# Tuning a minibinder against a Haladaptatus flagella cluster protein

A phenylalanine, set between an arginine and a cysteine on a beta strand, marked the middle of this binding site. The target was a flagella cluster protein from an unclassified Haladaptatus, possibly just one domain of it, and the binder was a 73-residue miniprotein. All structures and binding changes here were predicted by a computational model, not observed.

Target sequence: MTEGFDEHAIRHRLKLKKDAGHSSLFENRDSVACSVCGEPFSEVFVTEERGHSFQPTGSMRFCILRDDDRTCMFTHE

Starting binder: RRWEVEFIFNGAAPVKVDVTVDADGNTLTITFTFPDGTVRTLVVRAPPDDPDEVPRVRVTIDGNVVRAVEIEN

Predicted starting complex, target first:
Amino acid sequence: MTEGFDEHAIRHRLKLKKDAGHSSLFENRDSVACSVCGEPFSEVFVTEERGHSFQPTGSMRFCILRDDDRTCMFTHE
Amino acid sequence: RRWEVEFIFNGAAPVKVDVTVDADGNTLTITFTFPDGTVRTLVVRAPPDDPDEVPRVRVTIDGNVVRAVEIEN
Repeated sequence: MTEGFDEHAIRHRLKLKKDAGHSSLFENRDSVACSVCGEPFSEVFVTEERGHSFQPTGSMRFCILRDDDRTCMFTHE
Repeated sequence: RRWEVEFIFNGAAPVKVDVTVDADGNTLTITFTFPDGTVRTLVVRAPPDDPDEVPRVRVTIDGNVVRAVEIEN
């Protein structure tokens, strides 16, 4: 991955919250900019799966980037 | 390059969001399901004439309003 999001390059700025093999959820510990909108993100969900689902809470902002074999979903506060 | 899509649903927020990618990785489909079972879709494609471009989108859910903006071409 060269133009998207590379969590390995900035792993020390993230906290791994969940690891399910093909999917990982990281918390942003250091105001890393979202690869889509440029604002700091709250969490990023990275998955190799071709689909995922969630139940949104009342107000929610998120950004999605598909790059190589991965989908990254950044949530914003 | 940007565009904006706004969904307004009769007093209710979506209860489920599905994010899927087509087999070749060029199309994101974001599907919103509402309490009455109504389904709305947003399709985000990479430009077909730019192989370095990837699908990307920002989505805001604010009660019964969903707004989507593509941030970068």

In the starting model, the binder's second strand paired with the target stretch from Arg50 to Phe54, and its fifth strand ran along the stretch from Gly58 to Arg66. Each step altered the best design so far, called the reference, and was compared with it.

## Step 1: I61L

Judged against the reference, the I61L variant's predicted hold on the target was neither firmer nor looser. Binder Ile61, on the fifth strand, lay against target Pro56 and Phe62 and made a backbone hydrogen bond with Met60. Leucine kept all of that and also rested on Met60, so the patch seemed to accept either aliphatic shape. The starting design remained the reference.

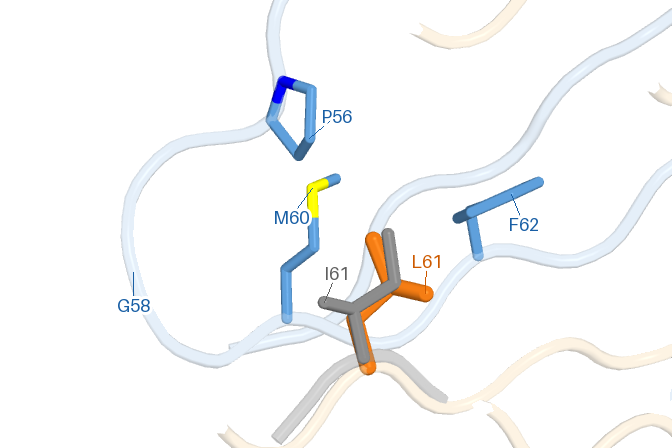
I61L beside target Pro56, Met60 and Phe62, with the old side chain gray, the new one orange and target residues blue. Throughout, dashed lines are the polar contacts of just the one model drawn; the text follows the consensus of the predictions, so the two can differ.

## Step 2: T20L and D22N

The thing to know about T20L with D22N is that the pair strengthened the predicted interaction. On the binder's second strand, Thr20 had only grazed target Arg50 and Gly51, and Asp22 had no lasting contact. Afterwards, Leu20 leaned on target Arg61, plausibly along its hydrocarbon stem, and Asn22 hydrogen-bonded to Ser59.

The binder also moved. Its Val17 left target Phe54 and Pro56, its second strand now followed Gly58 to Arg66, and its first strand took over Arg50 to Phe54. Neither change could be credited alone, and both were carried forward in the new reference.

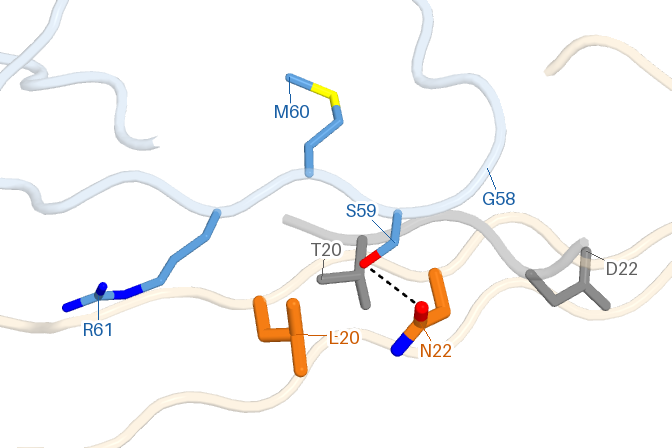
T20L and D22N near target Ser59 and Arg61, with the old binder overlaid on the new pose.

## Step 3: V5N and L20A

V5N with L20A probably left the binder holding the target less tightly, according to the model. Val5, on the first strand, had paired with the backbone of target Phe54 and nestled against that residue and Pro56; asparagine kept no stable contact. Ala20 lost target Arg61, and binder Val17 returned to its original partners. Giving up these hydrophobic side chains may have made the newer arrangement less favorable.

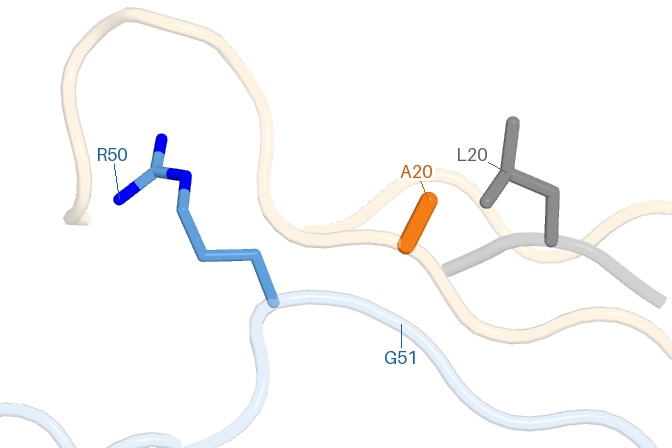
L20A near target Arg50 and Gly51, with the old binder overlaid on the new pose.

## Step 4: N22E and V54E

Against the reference, the variant with N22E and V54E had a looser predicted hold. Glu22 lost the hydrogen bond to target Ser59. Binder Val54, in a loop, had just brushed target Gln55, whereas in the displaced binder Glu54 met target Leu65 and Arg66 and came close to Asp67. Repulsion between the acids may have contributed.

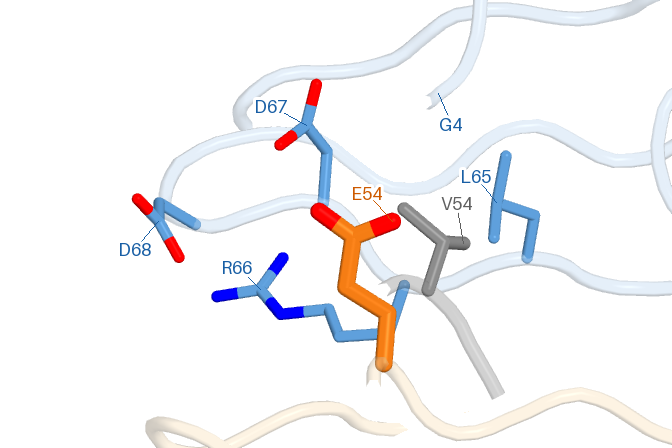
V54E near target Leu65, Arg66 and Asp67, with the old binder overlaid on the new pose.

## Step 5: F7Y and F9Y

Together, F7Y and F9Y weakened the predicted interaction. Binder Phe7 had rested on target Phe54, Phe62 and Ile64, and Phe9 on Ile64, Arg66 and Thr71, while their backbones paired with His52 and Arg50. With tyrosines, the first strand relocated: Tyr7 went to target Pro56, Met60 and Phe62, and Tyr9 to Gly58. An added hydroxyl may have been awkward to accommodate at either position.

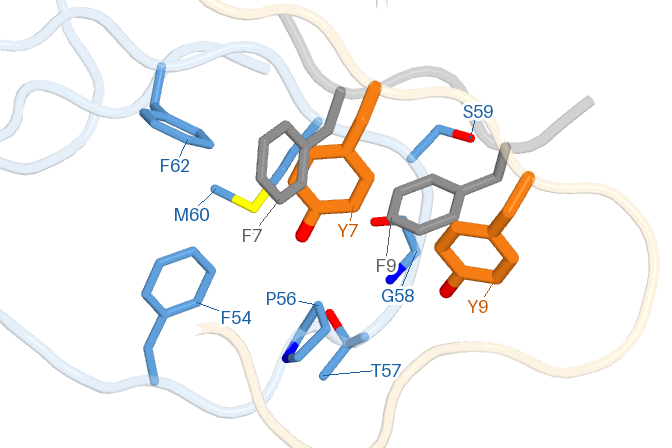
F7Y and F9Y near target Pro56, Gly58, Met60 and Phe62, with the old binder overlaid on the new pose.

## Step 6: F7I

F7I was expected to leave the binder holding the target about as tightly as before. Isoleucine preserved the backbone bond to target His52 and the contacts with Phe54, Phe62 and Ile64. This spot apparently needed hydrophobic bulk but not necessarily a ring. The reference kept Phe7.

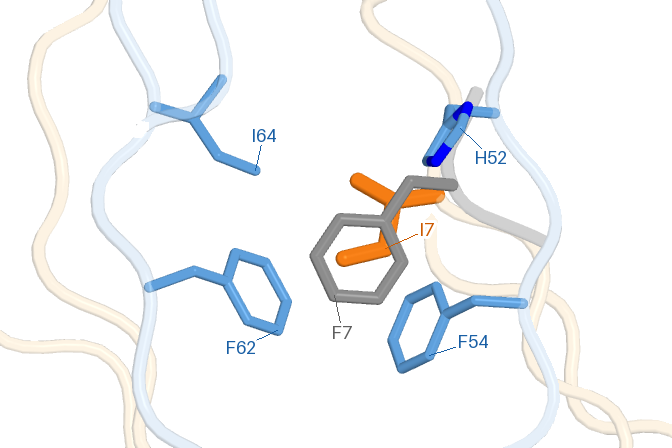
F7I among target His52, Phe54, Phe62 and Ile64.

## Step 7: V5Y

Compared with the reference, the V5Y variant's predicted hold was far looser. Valine had fitted against target Phe54 and Pro56, but with tyrosine the model could not place the binder reliably. The large ring may have crowded the strand pairing. Alongside the asparagine in step 3, this suggested a preference for something small and nonpolar.

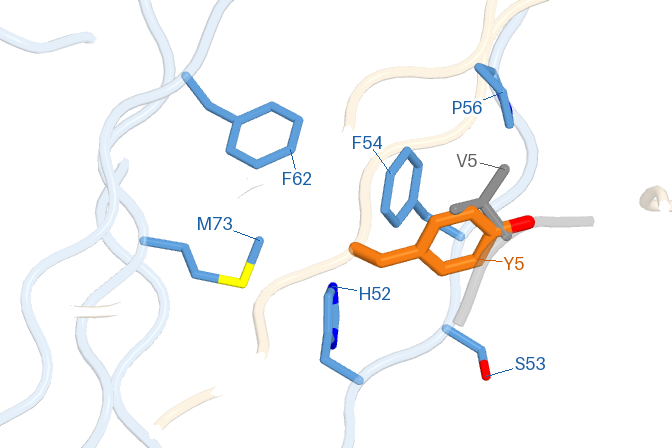
V5Y near target Phe54, Pro56 and Phe62, with the variant overlaid on the earlier design's pose.

## Step 8: I61Q

The main point about I61Q is that it weakened the modelled interaction. Since step 2, binder Ile61 had been marginal, only skimming target Ile64. Glutamine made no lasting contact, and the binder docked differently. So small a lost contact hardly explained the result, though a polar side chain might have disturbed the binder's own packing.

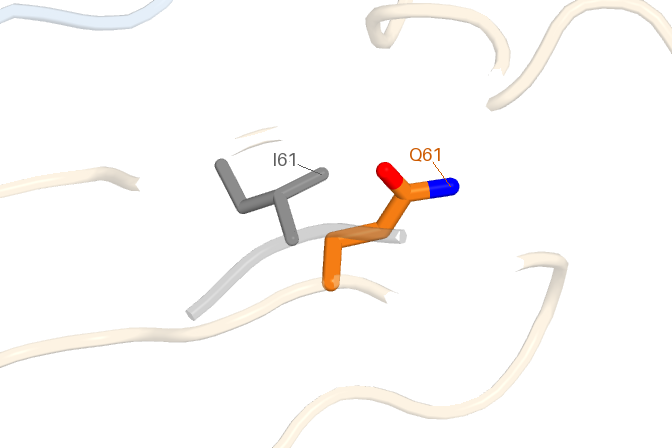
I61Q, with the old binder overlaid on the new pose and no target residue near enough to draw.

## Step 9: I8H

I8H likely left the binder holding the target much less tightly, going by the prediction. Ile8, between the first strand's phenylalanines, had only lightly touched target Arg50 and Gly51, yet the histidine variant had no dependable placement. The contacts did not account for this. Isoleucine favors beta structure and may have helped keep the strand in shape.

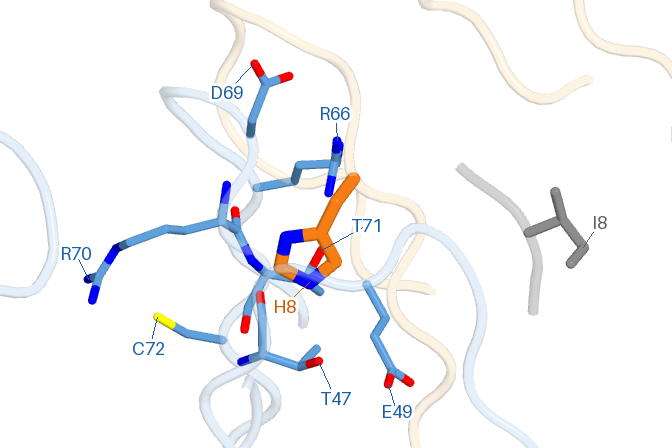
I8H near target Glu49, Arg66 and Thr71, with the variant overlaid on the earlier design's pose.

## Step 10: E6K and N22S

Set against the reference, the variant with E6K and N22S had a predicted hold that was about the same. Binder Glu6 had sat at the fringe of target His52 and Ser53; in a different docking arrangement, Lys6 lay on Val36 and Cys63. Ser22 gave up the bond to target Ser59, so new contacts may have offset lost ones. Neither change was kept.

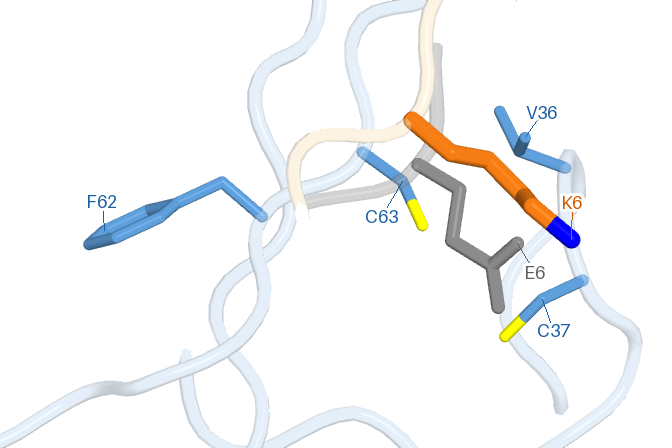
E6K near target Val36 and Cys63, with the old binder overlaid on the new pose.

## Step 11: E6L and F9M

The effect of E6L with F9M was to weaken the predicted interaction. Neither new residue held a stable contact. Glu6 had little to lose, but replacing Phe9 removed the backbone bond to target Arg50 and the cover over Ile64, Arg66 and Thr71. Flexible methionine may have been a poor substitute for a flat ring, although the pairing left that uncertain.

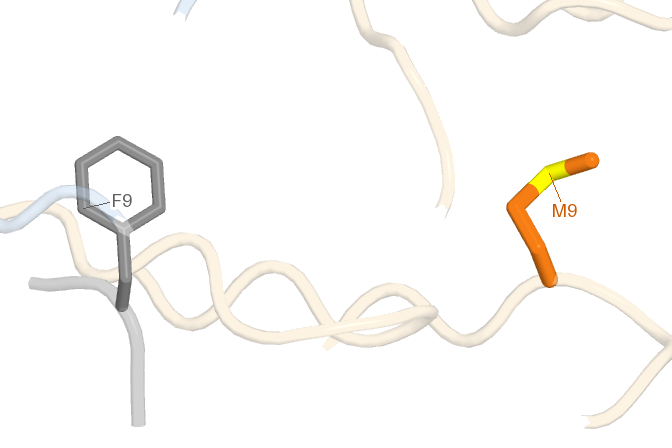
F9M, with the old binder overlaid on the new pose and no target residue near enough to draw.

## Step 12: V15L and V19Y

With V15L and V19Y, the binder was predicted to hold the target far less tightly. On the second strand, Val15 had paired with target Arg66, and Val19 with Phe62 while also touching Ile64. Leu15 paired with Ile64 instead, and Tyr19 with Met60, its ring reaching Phe54, Pro56 and Phe62. The strand had slipped by two residues, perhaps because larger side chains did not fit the original register.

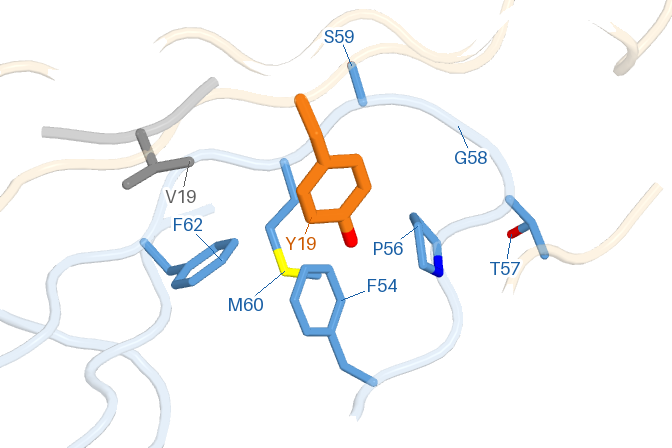
V19Y near target Phe54, Pro56, Met60 and Phe62, with the old binder overlaid on the new pose.

## Step 13: E4L and F9Y

Judged against the reference, the variant with E4L and F9Y had a looser computed hold. Leu4, like Glu4, only skirted target Ser53, Phe54 and Gln55. Tyr9 retained the phenylalanine's contacts and added target Gly51, though the binder moved somewhat. The contacts offered no clear explanation, but both variants containing Tyr9 had now fallen short.

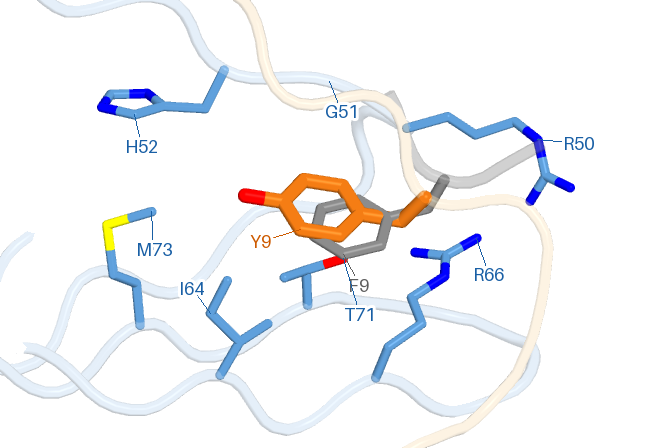
F9Y among target Arg50, Gly51, Ile64, Arg66 and Thr71.

## Step 14: F9N

The thing to know about F9N is that it weakened the predicted interaction. The binder docked differently, with Asn9 away from target Ile64, Arg66 and Thr71 and its backbone hydrogen-bonded to Ser59. This change came alone, so it showed that position 9 mattered, presumably because a small amide could not cover the surface the ring had.

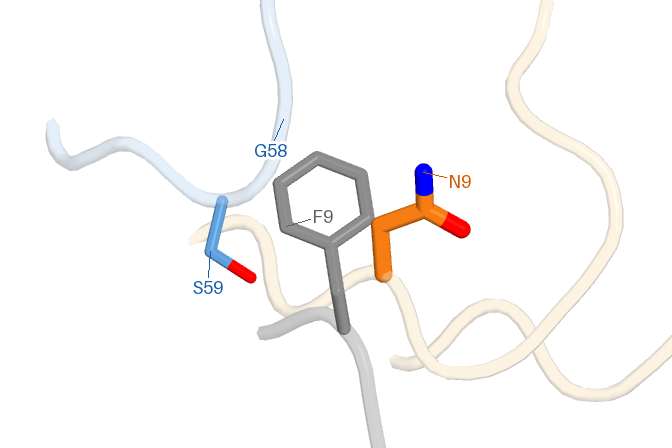
F9N near target Gly58 and Ser59, with the old binder overlaid on the new pose.

## Step 15: E53A

E53A probably left the binder holding the target more tightly, as modelled. This binder loop position had no stable target contact before or after, so the interface did not explain the gain. Removing a negative charge might have suited the rather acidic target, or alanine might have suited the loop. E53A joined T20L and D22N in the new reference.

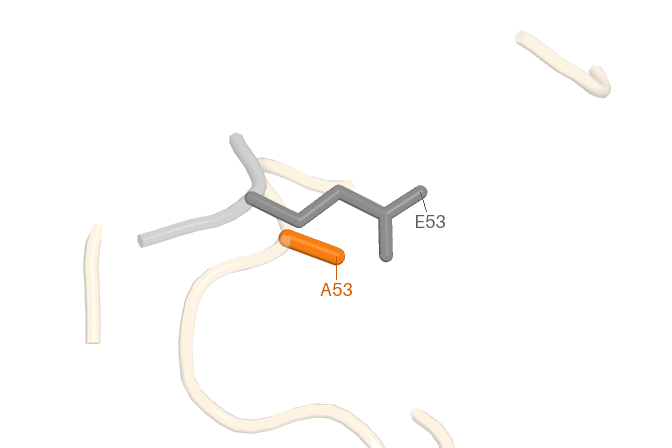
E53A, with no target residue near enough to draw.

## Step 16: F9E

Relative to the new reference, the F9E variant's predicted hold was far looser. Although target Arg50 and Arg66 had been neighbors of Phe9, glutamate formed no salt bridge with them. The binder docked elsewhere, and Glu9 hydrogen-bonded to the backbone of target Ser59. The original spot seemed to call for a nonpolar ring more than an opposite charge.

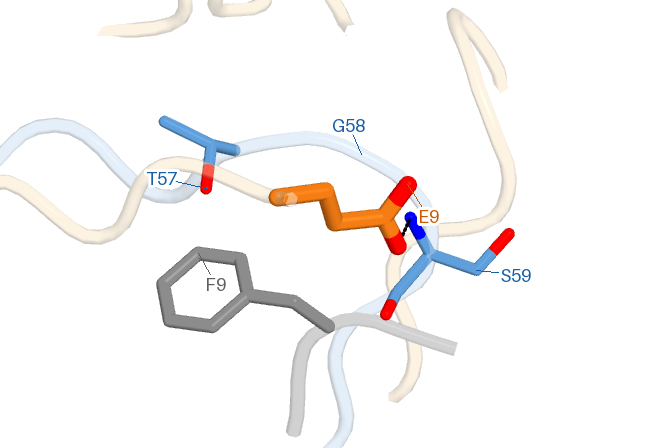
F9E near target Thr57, Gly58 and Ser59, with the old binder overlaid on the new pose.

## Step 17: V17P and A23W

In combination, V17P and A23W weakened the predicted interaction. Binder Val17 had paired with and rested on target Ile64, while Ala23 paired with Gly58 and touched Pro56. In a different arrangement, Pro17 made only glancing contacts, and Trp23 spread across target Arg50, His52, Ile64, Arg66 and Thr71. Proline lacks the backbone NH used in strand pairing, a loss that tryptophan's broad contacts may not have offset.

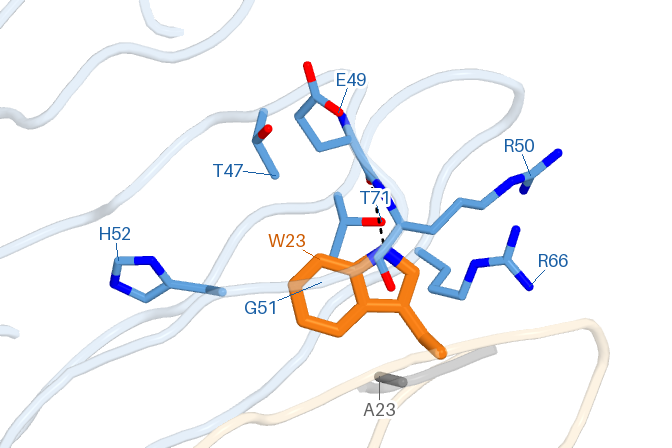
A23W near target Arg50, His52, Arg66 and Thr71, with the old binder overlaid on the new pose.

## Step 18: A23P

A23P was expected to leave the binder holding the target much less tightly. Pro23 lost alanine's contacts with target Gly58 and Pro56, and the second strand slid, moving binder Val15 from target Arg66 to Ile64. Proline's constrained backbone likely disrupted this end of the pairing. The reference stayed unchanged.

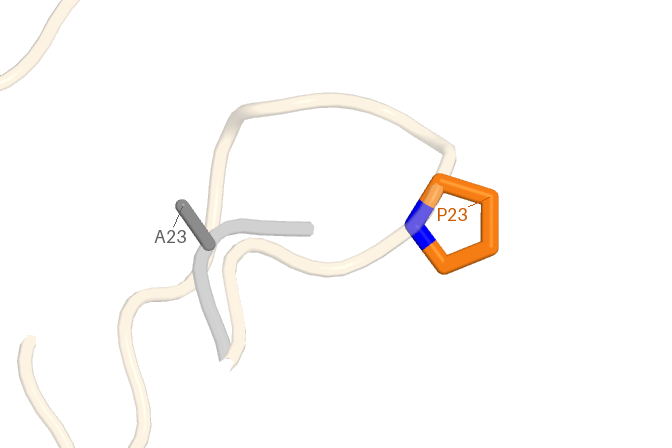
A23P, with the old binder overlaid on the new pose and no target residue near enough to draw.

## What this target wanted from a binder

The best design was the one from step 15, carrying T20L, D22N and E53A. It was predicted to bind far better than the start, with a confidently modelled interface.

Final binder: RRWEVEFIFNGAAPVKVDVLVNADGNTLTITFTFPDGTVRTLVVRAPPDDPDAVPRVRVTIDGNVVRAVEIEN

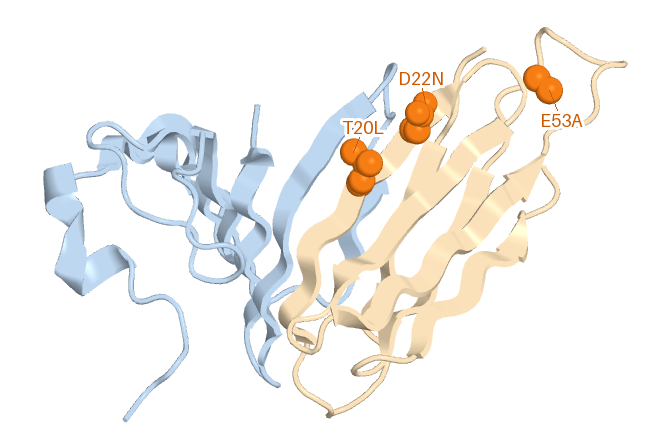
The final complex, with the target pale blue, the binder pale orange and the side chains that differ from the start as orange spheres.

The predictions favored two binder strands pairing with the target's backbone and laying nonpolar side chains over Phe54, Pro56, Phe62 and Ile64. On the first strand, that meant a compact valine at 5, phenylalanine or isoleucine at 7, and phenylalanine at 9, with Ile8 retained despite its slight contact.

On the second strand, the favored design had valines at 15, 17, 19 and 21 and alanine at 23, spanning target Arg66 to Gly58. Binder Lys16 rested on target Val36 and Leu65, while Asp18 formed a salt bridge with target Arg61 and Leu20 lay against it. Leu20 and Asn22 were favored as a pair, and Ala53 helped without direct contact.

The predictions argued against proline in the second strand, tyrosine in place of the contacting valines, and polar or charged replacements for Phe9. Extra contacts alone were a poor guide, since several variants gained them while losing the reference's strand register.